# Side-chain recognition between a minibinder and a glutaredoxin domain

The target is a eukaryotic glutaredoxin domain-containing protein, and its designed partner is a helical minibinder of 64 residues.

Target sequence: MGVAASKTGNPVAASSFVKNAIESHKVVVISKTFCPFCTNAKSALKSAGIDFKAYEIESNPDMNAIQDELKNITGARSVPRVFIDQKFFGGGDDTVAGVKSGKIQKLLD

Starting binder sequence: QSPSKKYVDKQFDQMVEIVKEALKEDEELAEEYLDSYFDHFEEYLPEEEAEEMMEKLEEEAYSQ

Computed backbone of the complex, before any changes:
Amino acid sequence: MGVAASKTGNPVAASSFVKNAIESHKVVVISKTFCPFCTNAKSALKSAGIDFKAYEIESNPDMNAIQDELKNITGARSVPRVFIDQKFFGGGDDTVAGVKSGKIQKLLD
Amino acid sequence: QSPSKKYVDKQFDQMVEIVKEALKEDEELAEEYLDSYFDHFEEYLPEEEAEEMMEKLEEEAYSQ
Repeated sequence: MGVAASKTGNPVAASSFVKNAIESHKVVVISKTFCPFCTNAKSALKSAGIDFKAYEIESNPDMNAIQDELKNITGARSVPRVFIDQKFFGGGDDTVAGVKSGKIQKLLD
Repeated sequence: QSPSKKYVDKQFDQMVEIVKEALKEDEELAEEYLDSYFDHFEEYLPEEEAEEMMEKLEEEAYSQ
């Protein structure tokens, strides 16, 4: 039994987690603390004064099931996955670019 | 090189450093970080380029 198996997770719990997370706040970032793509996205949002809630999933026992659910609903399992008004906005590059261009700010008007 | 590859490349040295630090604590932790980084490579790069990037990352992170 490997370490990866200990984070395989429950698909029902993972689906509930993702649903609850994206419903919890206007801007939501599903994230891992050690991922520089996540750090860059969160820093961009913070520096622009955009309020957001981050969910760090690397210690969640359902982590891999959560990432599988993210792949199902967004097309990719990578983090960050950024949601605005319960709709998938983009990953890390999309978020940094969206802050710089003002695209995210317009969606929040 | 493509804009998506440029985005991944900008973070490459930071990923190497993060994996090196993880290796000091636990090899299984480092493997978990590498798996997460490969998710990005697969999202932004064609399969062959993603595998090449992962091989490069592993070479640099496991080197002295």

The target site centres on a nonpolar patch of Phe34, Cys35, Pro36 and Phe37, bordered by the loop from Ala76 to Val79 and a helix carrying Gly92 and Asp93. The binder covers it with its first two helices.

All structures and outcomes here come from computational prediction, not from an assay. Each variant is compared with its parent, the best design up to that point.

## 1. Substitutions at positions 14, 32, 33 and 43

With glutamine 14 changed to arginine, glutamate 32 to serine, tyrosine 33 to phenylalanine and glutamate 43 to arginine, predicted binding is far weaker than for the parent. The variant cannot be placed reliably on the target. In the parent, Glu32 and Glu43 form salt bridges with target Lys7 and Arg81, respectively. Removing both acids and bringing a positive charge toward Arg81 is a plausible cause, although no substitution can be blamed individually.

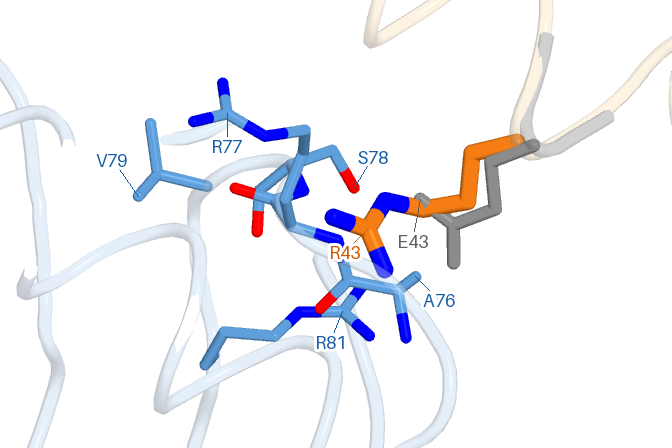
Glutamate 43 to arginine, overlaid on the parent's pose near target Ala76 to Val79 and Arg81, with the old side chain gray, the new one orange and target residues blue. In every panel, a dashed line is a polar contact in that particular model; the description keeps to bonds found in a majority of the models.

## 2. Glutamate 32 to tyrosine

Changing glutamate 32 to tyrosine reduces predicted binding. The binder gives up its salt bridge with target Lys7, while the new side chain lies against target Phe34, Glu58 and Met63 and hydrogen-bonds to the Glu58 backbone. The charge pair appears to be worth more than this broader contact, and Glu32 stays.

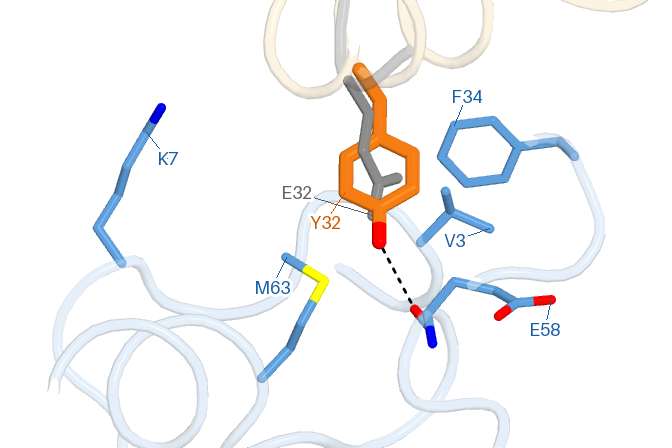
Glutamate 32 to tyrosine, with target Val3, Lys7, Phe34, Glu58 and Met63.

## 3. Glutamate 43 to aspartate

Shortening glutamate 43 to aspartate is predicted to yield a tighter binder. Asp43 retains the contact with target Ala76 and the hydrogen bond to target Ser78, and now also nestles against that serine. The salt bridge with target Arg81 is absent from this model, though it returns in later ones. A shorter acid may fit the loop with less flexibility to surrender. This variant becomes the parent.

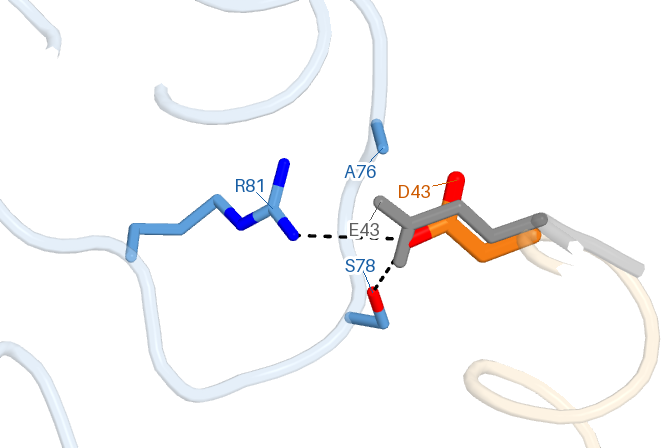
Glutamate 43 to aspartate, with target Ala76, Ser78 and Arg81.

## 4. Substitutions at positions 7, 32, 39 and 44

Together, tyrosine 7 to glutamate, glutamate 32 to asparagine, aspartate 39 to proline and tyrosine 44 to isoleucine make the design bind far worse in the prediction. No dependable complex emerges. The parent's two tyrosines both meet target Asp93, and its two acids pair with target Lys7 and Arg77. Beyond those losses, Glu7 could repel Asp93 and proline could distort the binder's second helix, but these effects cannot be separated.

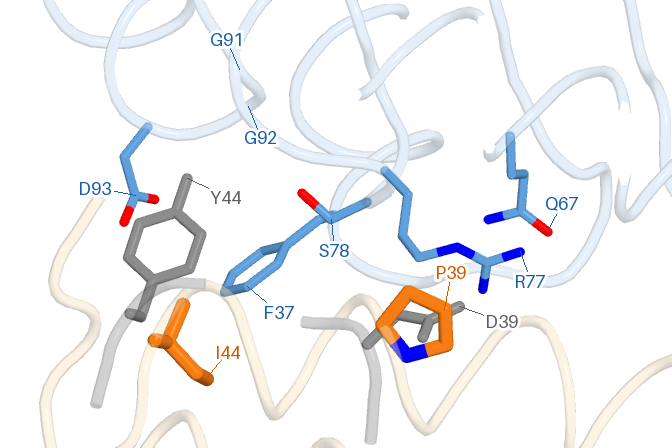
Aspartate 39 to proline and tyrosine 44 to isoleucine, with target Phe37, Gln67, Arg77, Ser78 and Asp93.

## 5. Histidine 40 to serine

With histidine 40 changed to serine, computed binding is far stronger than for the parent. The histidine presses against target Phe37, Ser78 and Val79 and hydrogen-bonds to the Val79 backbone. Serine preserves that bond and the Phe37 contact with much less bulk.

Elsewhere, binder Val8 and Tyr44 gain contact with target Phe37, and binder Tyr37 with target Cys35, although Tyr44 loses a hydrogen bond to target Asp93. The smaller residue probably lets both helices settle closer around the nonpolar patch. Ser40 is carried forward.

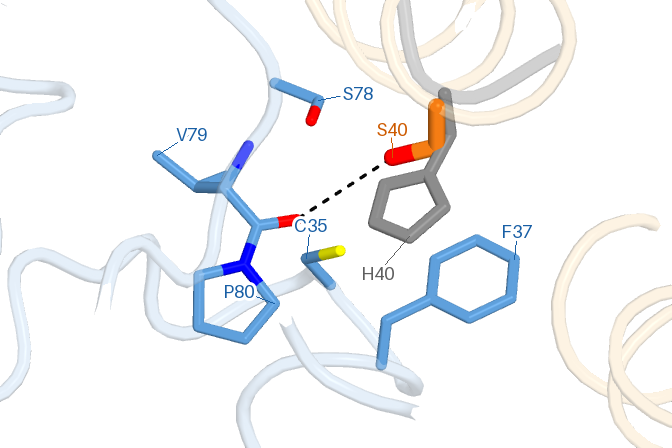
Histidine 40 to serine, with target Cys35, Phe37, Ser78, Val79 and Pro80.

## 6. Glutamate 17 to lysine

Changing glutamate 17 to lysine leaves predicted binding essentially as it was. Neither side chain makes lasting contact with the target from this first-helix position, which may explain why a charge reversal is tolerated. The parent is retained.

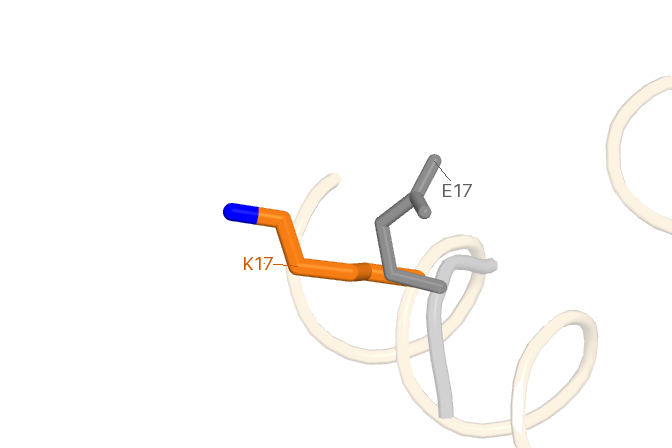
Glutamate 17 to lysine, with no target residue near enough to draw.

## 7. Methionine 54 to tyrosine

The substitution of methionine 54 to tyrosine yields a binder predicted to be about equivalent to the parent. The position lies in the third helix, where neither residue engages the target consistently. The ring seems to have nothing to add and is not kept.

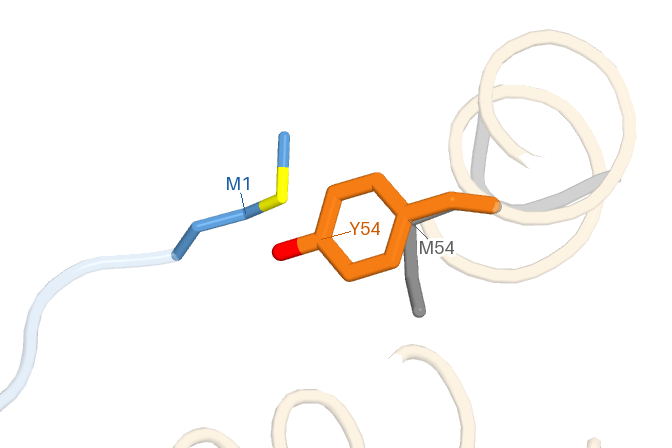
Methionine 54 to tyrosine, with target Met1.

## 8. Phenylalanine 38 to leucine

Changing phenylalanine 38 to leucine makes no appreciable difference to modelled binding. Although it belongs to the second helix, this position has no stable target partner with either side chain. The neighbouring binder Tyr37 loses its contact with target Cys35, apparently at little cost. Phe38 remains.

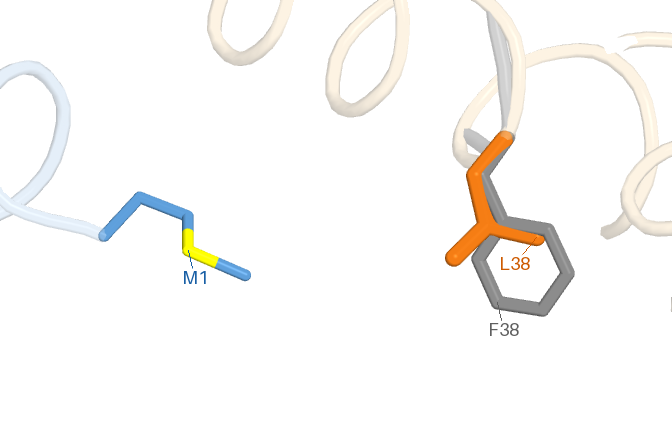
Phenylalanine 38 to leucine, with target Met1.

## 9. Aspartate 39 to leucine

With aspartate 39 changed to leucine, binding is expected to be weaker than for the parent. Leucine still rests against target Arg77 and Ser78, but it cannot reproduce the aspartate's salt bridge with Arg77 or hydrogen bond to target Gln67. Packing also lapses between binder Val8 and target Phe37, and between binder Asp43 and Ser78. This part of the site seems to need polar pairing as well as shape, so Asp39 stays.

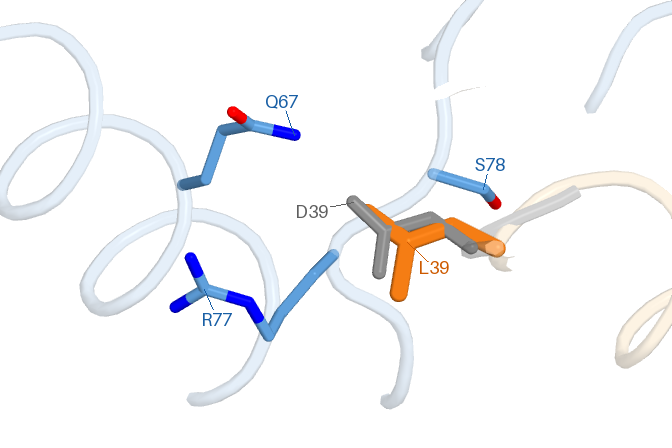
Aspartate 39 to leucine, with target Gln67, Arg77 and Ser78.

## 10. Substitutions at positions 11, 14, 35 and 43

The joint effect of glutamine 11 to methionine, glutamine 14 to leucine, aspartate 35 to tyrosine and aspartate 43 to tyrosine is to reduce predicted binding sharply. The variant's position on the target is uncertain. In the parent, Gln11 hydrogen-bonds to target Asn40, Gln14 touches target Pro36, and Asp35 has no regular partner. Binder Asp43 bonds to target Ser78 and Arg81, making a bulky, neutral ring there a reasonable but unproven suspect.

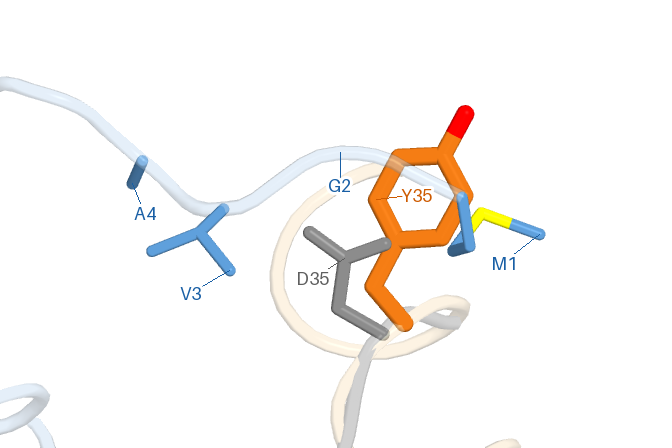
Aspartate 35 to tyrosine, overlaid on the parent's pose near target Met1, Gly2, Val3 and Ala4.

## 11. Aspartate 35 to glutamate

Lengthening aspartate 35 to glutamate yields a binder with about the parent's computed affinity. The aspartate has no persistent target contact, and the glutamate only grazes target Gly2 and Ala4. So light a touch presumably contributes little, and the parent stands.

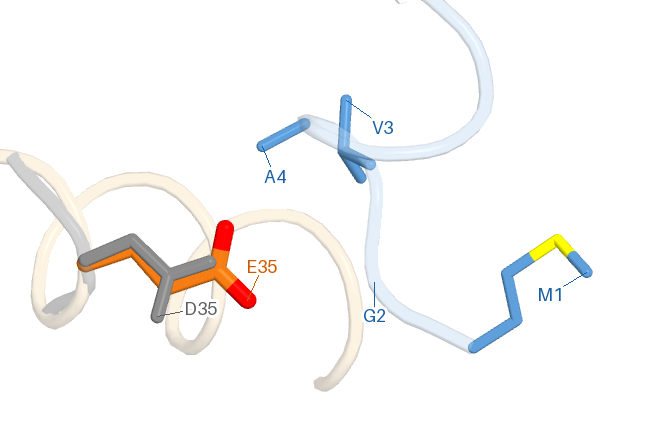
Aspartate 35 to glutamate, with target Met1, Gly2, Val3 and Ala4.

## 12. Substitutions at positions 4, 11, 14 and 36

Serine 4 to lysine, glutamine 11 to asparagine, glutamine 14 to leucine and serine 36 to threonine are together predicted to make the design bind better. Where binder Ser4 only brushes target Asp93, Lys4 forms a salt bridge. The other replacements preserve existing interactions: Asn11 with target Pro36, Phe37 and Asn40, Leu14 with target Pro36, and Thr36 with target Lys32 and Phe34. Binder Tyr7 gains a hydrogen bond to target Asn40, while binder Val8 leaves target Phe37.

The new charge pair and the more nonpolar Leu14 and Thr36 could each help, but their shares are unknown. All four substitutions pass into the new parent.

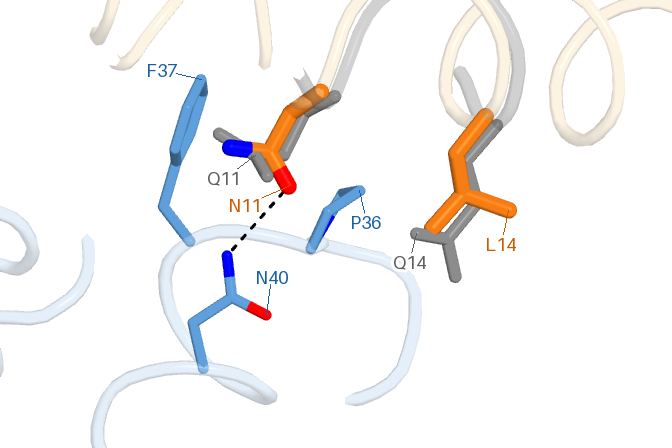
Glutamine 11 to asparagine and glutamine 14 to leucine, with target Pro36, Phe37 and Asn40.

## 13. Tyrosine 44 to lysine

With tyrosine 44 changed to lysine, modelled binding is far weaker than for the parent. Tyr44 lies against target Phe37 and Asp93 and hydrogen-bonds to the target backbone at Gly92 and Asp93, whereas the variant has no well-defined binding mode. Despite the nearby acid, a flexible cation seems a poor replacement for a ring that combines packing with a well-placed hydroxyl.

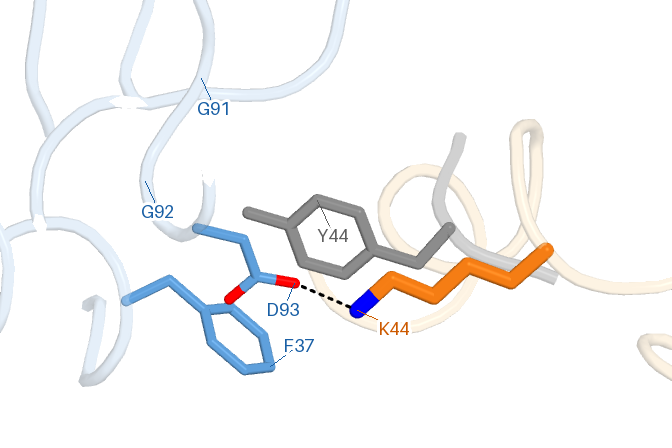
Tyrosine 44 to lysine, with target Phe37, Gly91, Gly92 and Asp93.

## 14. Tyrosine 44 to serine

Changing tyrosine 44 to serine lowers predicted binding, though less severely than lysine does. Ser44 maintains none of the tyrosine's contacts with target Phe37, Gly92 and Asp93. Its hydroxyl probably cannot span the gap without the ring, and Tyr44 is retained.

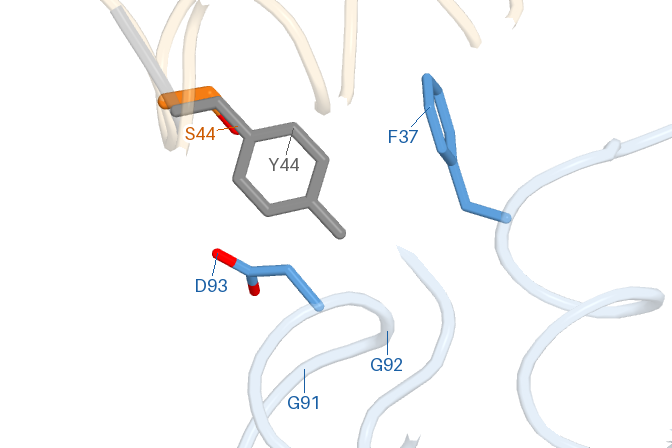
Tyrosine 44 to serine, with target Phe37, Gly91, Gly92 and Asp93.

## 15. Tyrosine 7 to phenylalanine

The substitution of tyrosine 7 to phenylalanine yields a binder predicted to be on a par with the parent. The ring still covers target Phe37, Gly92 and Asp93, and packing against target Asn40 and Val96 replaces the hydrogen bond to Asn40. Binder Val8 and Thr36 gain contacts, while binder Tyr44 loses its bond to the Asp93 backbone. The hydroxyl at position 7 appears dispensable, but the parent is kept.

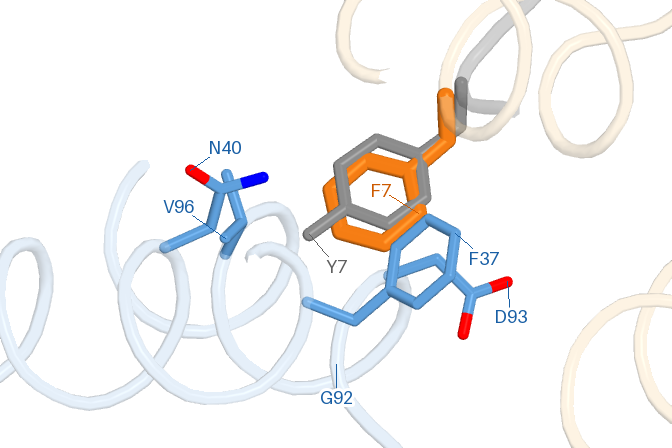
Tyrosine 7 to phenylalanine, with target Phe37, Asn40, Gly92, Asp93 and Val96.

## 16. Asparagine 11 to methionine

Changing asparagine 11 to methionine makes the design bind much the same in the prediction. Methionine stays against target Pro36 and Phe37, and touches target Asn40 without the former hydrogen bond. Added packing by binder Tyr7, Val8 and Thr36 may offset both that loss and the withdrawal of binder Tyr37 from target Cys35. Asn11 stays.

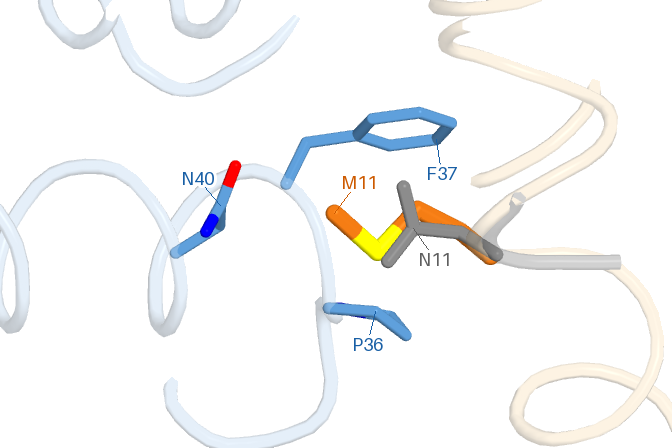
Asparagine 11 to methionine, with target Pro36, Phe37 and Asn40.

## 17. Substitutions at positions 11, 36, 39 and 40

With asparagine 11 changed to lysine, threonine 36 to methionine, aspartate 39 to valine and serine 40 to tyrosine, predicted binding is far weaker than for the parent. No credible docked arrangement is found. The replaced side chains hydrogen-bond to target Asn40, Lys32, Gln67 and Val79, respectively. Variants 5 and 9 suggest that bulk at position 40 and loss of the Asp39 carboxylate both hurt, though neither is isolated here.

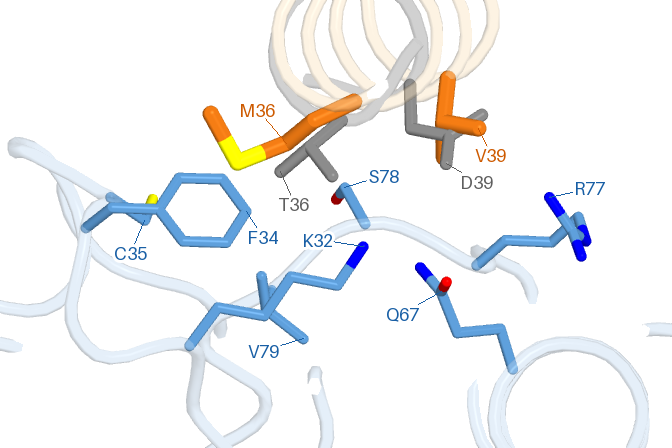
Threonine 36 to methionine and aspartate 39 to valine, with target Lys32, Phe34, Gln67, Arg77 and Ser78.

## What the target asks of a binder

The best design overall is variant 12, which is predicted to bind far better than the starting design. It combines Asp43 and Ser40 with Lys4, Asn11, Leu14 and Thr36.

Final binder sequence: QSPKKKYVDKNFDLMVEIVKEALKEDEELAEEYLDTYFDSFEDYLPEEEAEEMMEKLEEEAYSQ

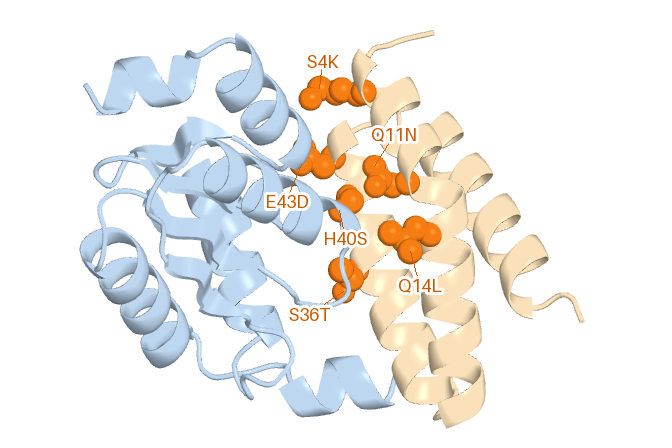
The final complex, with the target pale blue, the binder pale orange and side chains that differ from the start as orange spheres.

The predictions favor a nonpolar centre with precisely sized polar groups around it. Binder Tyr7, Leu14, Met15, Ile18, Tyr33 and Tyr37 cover target Phe34, Pro36 and Phe37. Binder Tyr44 supplies both a ring against Phe37 and a hydroxyl that reaches the target backbone. Along the target's Ala76 to Val79 loop, short side chains are preferred: aspartate at binder positions 39 and 43 and, above all, serine at 40. At the rim, binder Glu32 pairs with target Lys7 and binder Lys4 with target Asp93, although the latter is never tested alone.

Binder position 7 accepts phenylalanine and position 11 methionine, while the single substitutions at 17, 35, 38 and 54 change little. The predictions argue against removing the acids at 32 and 39, replacing Tyr44 with a small or positively charged residue, or crowding position 40. Less directly, they also disfavor a bulky or basic side chain at position 43.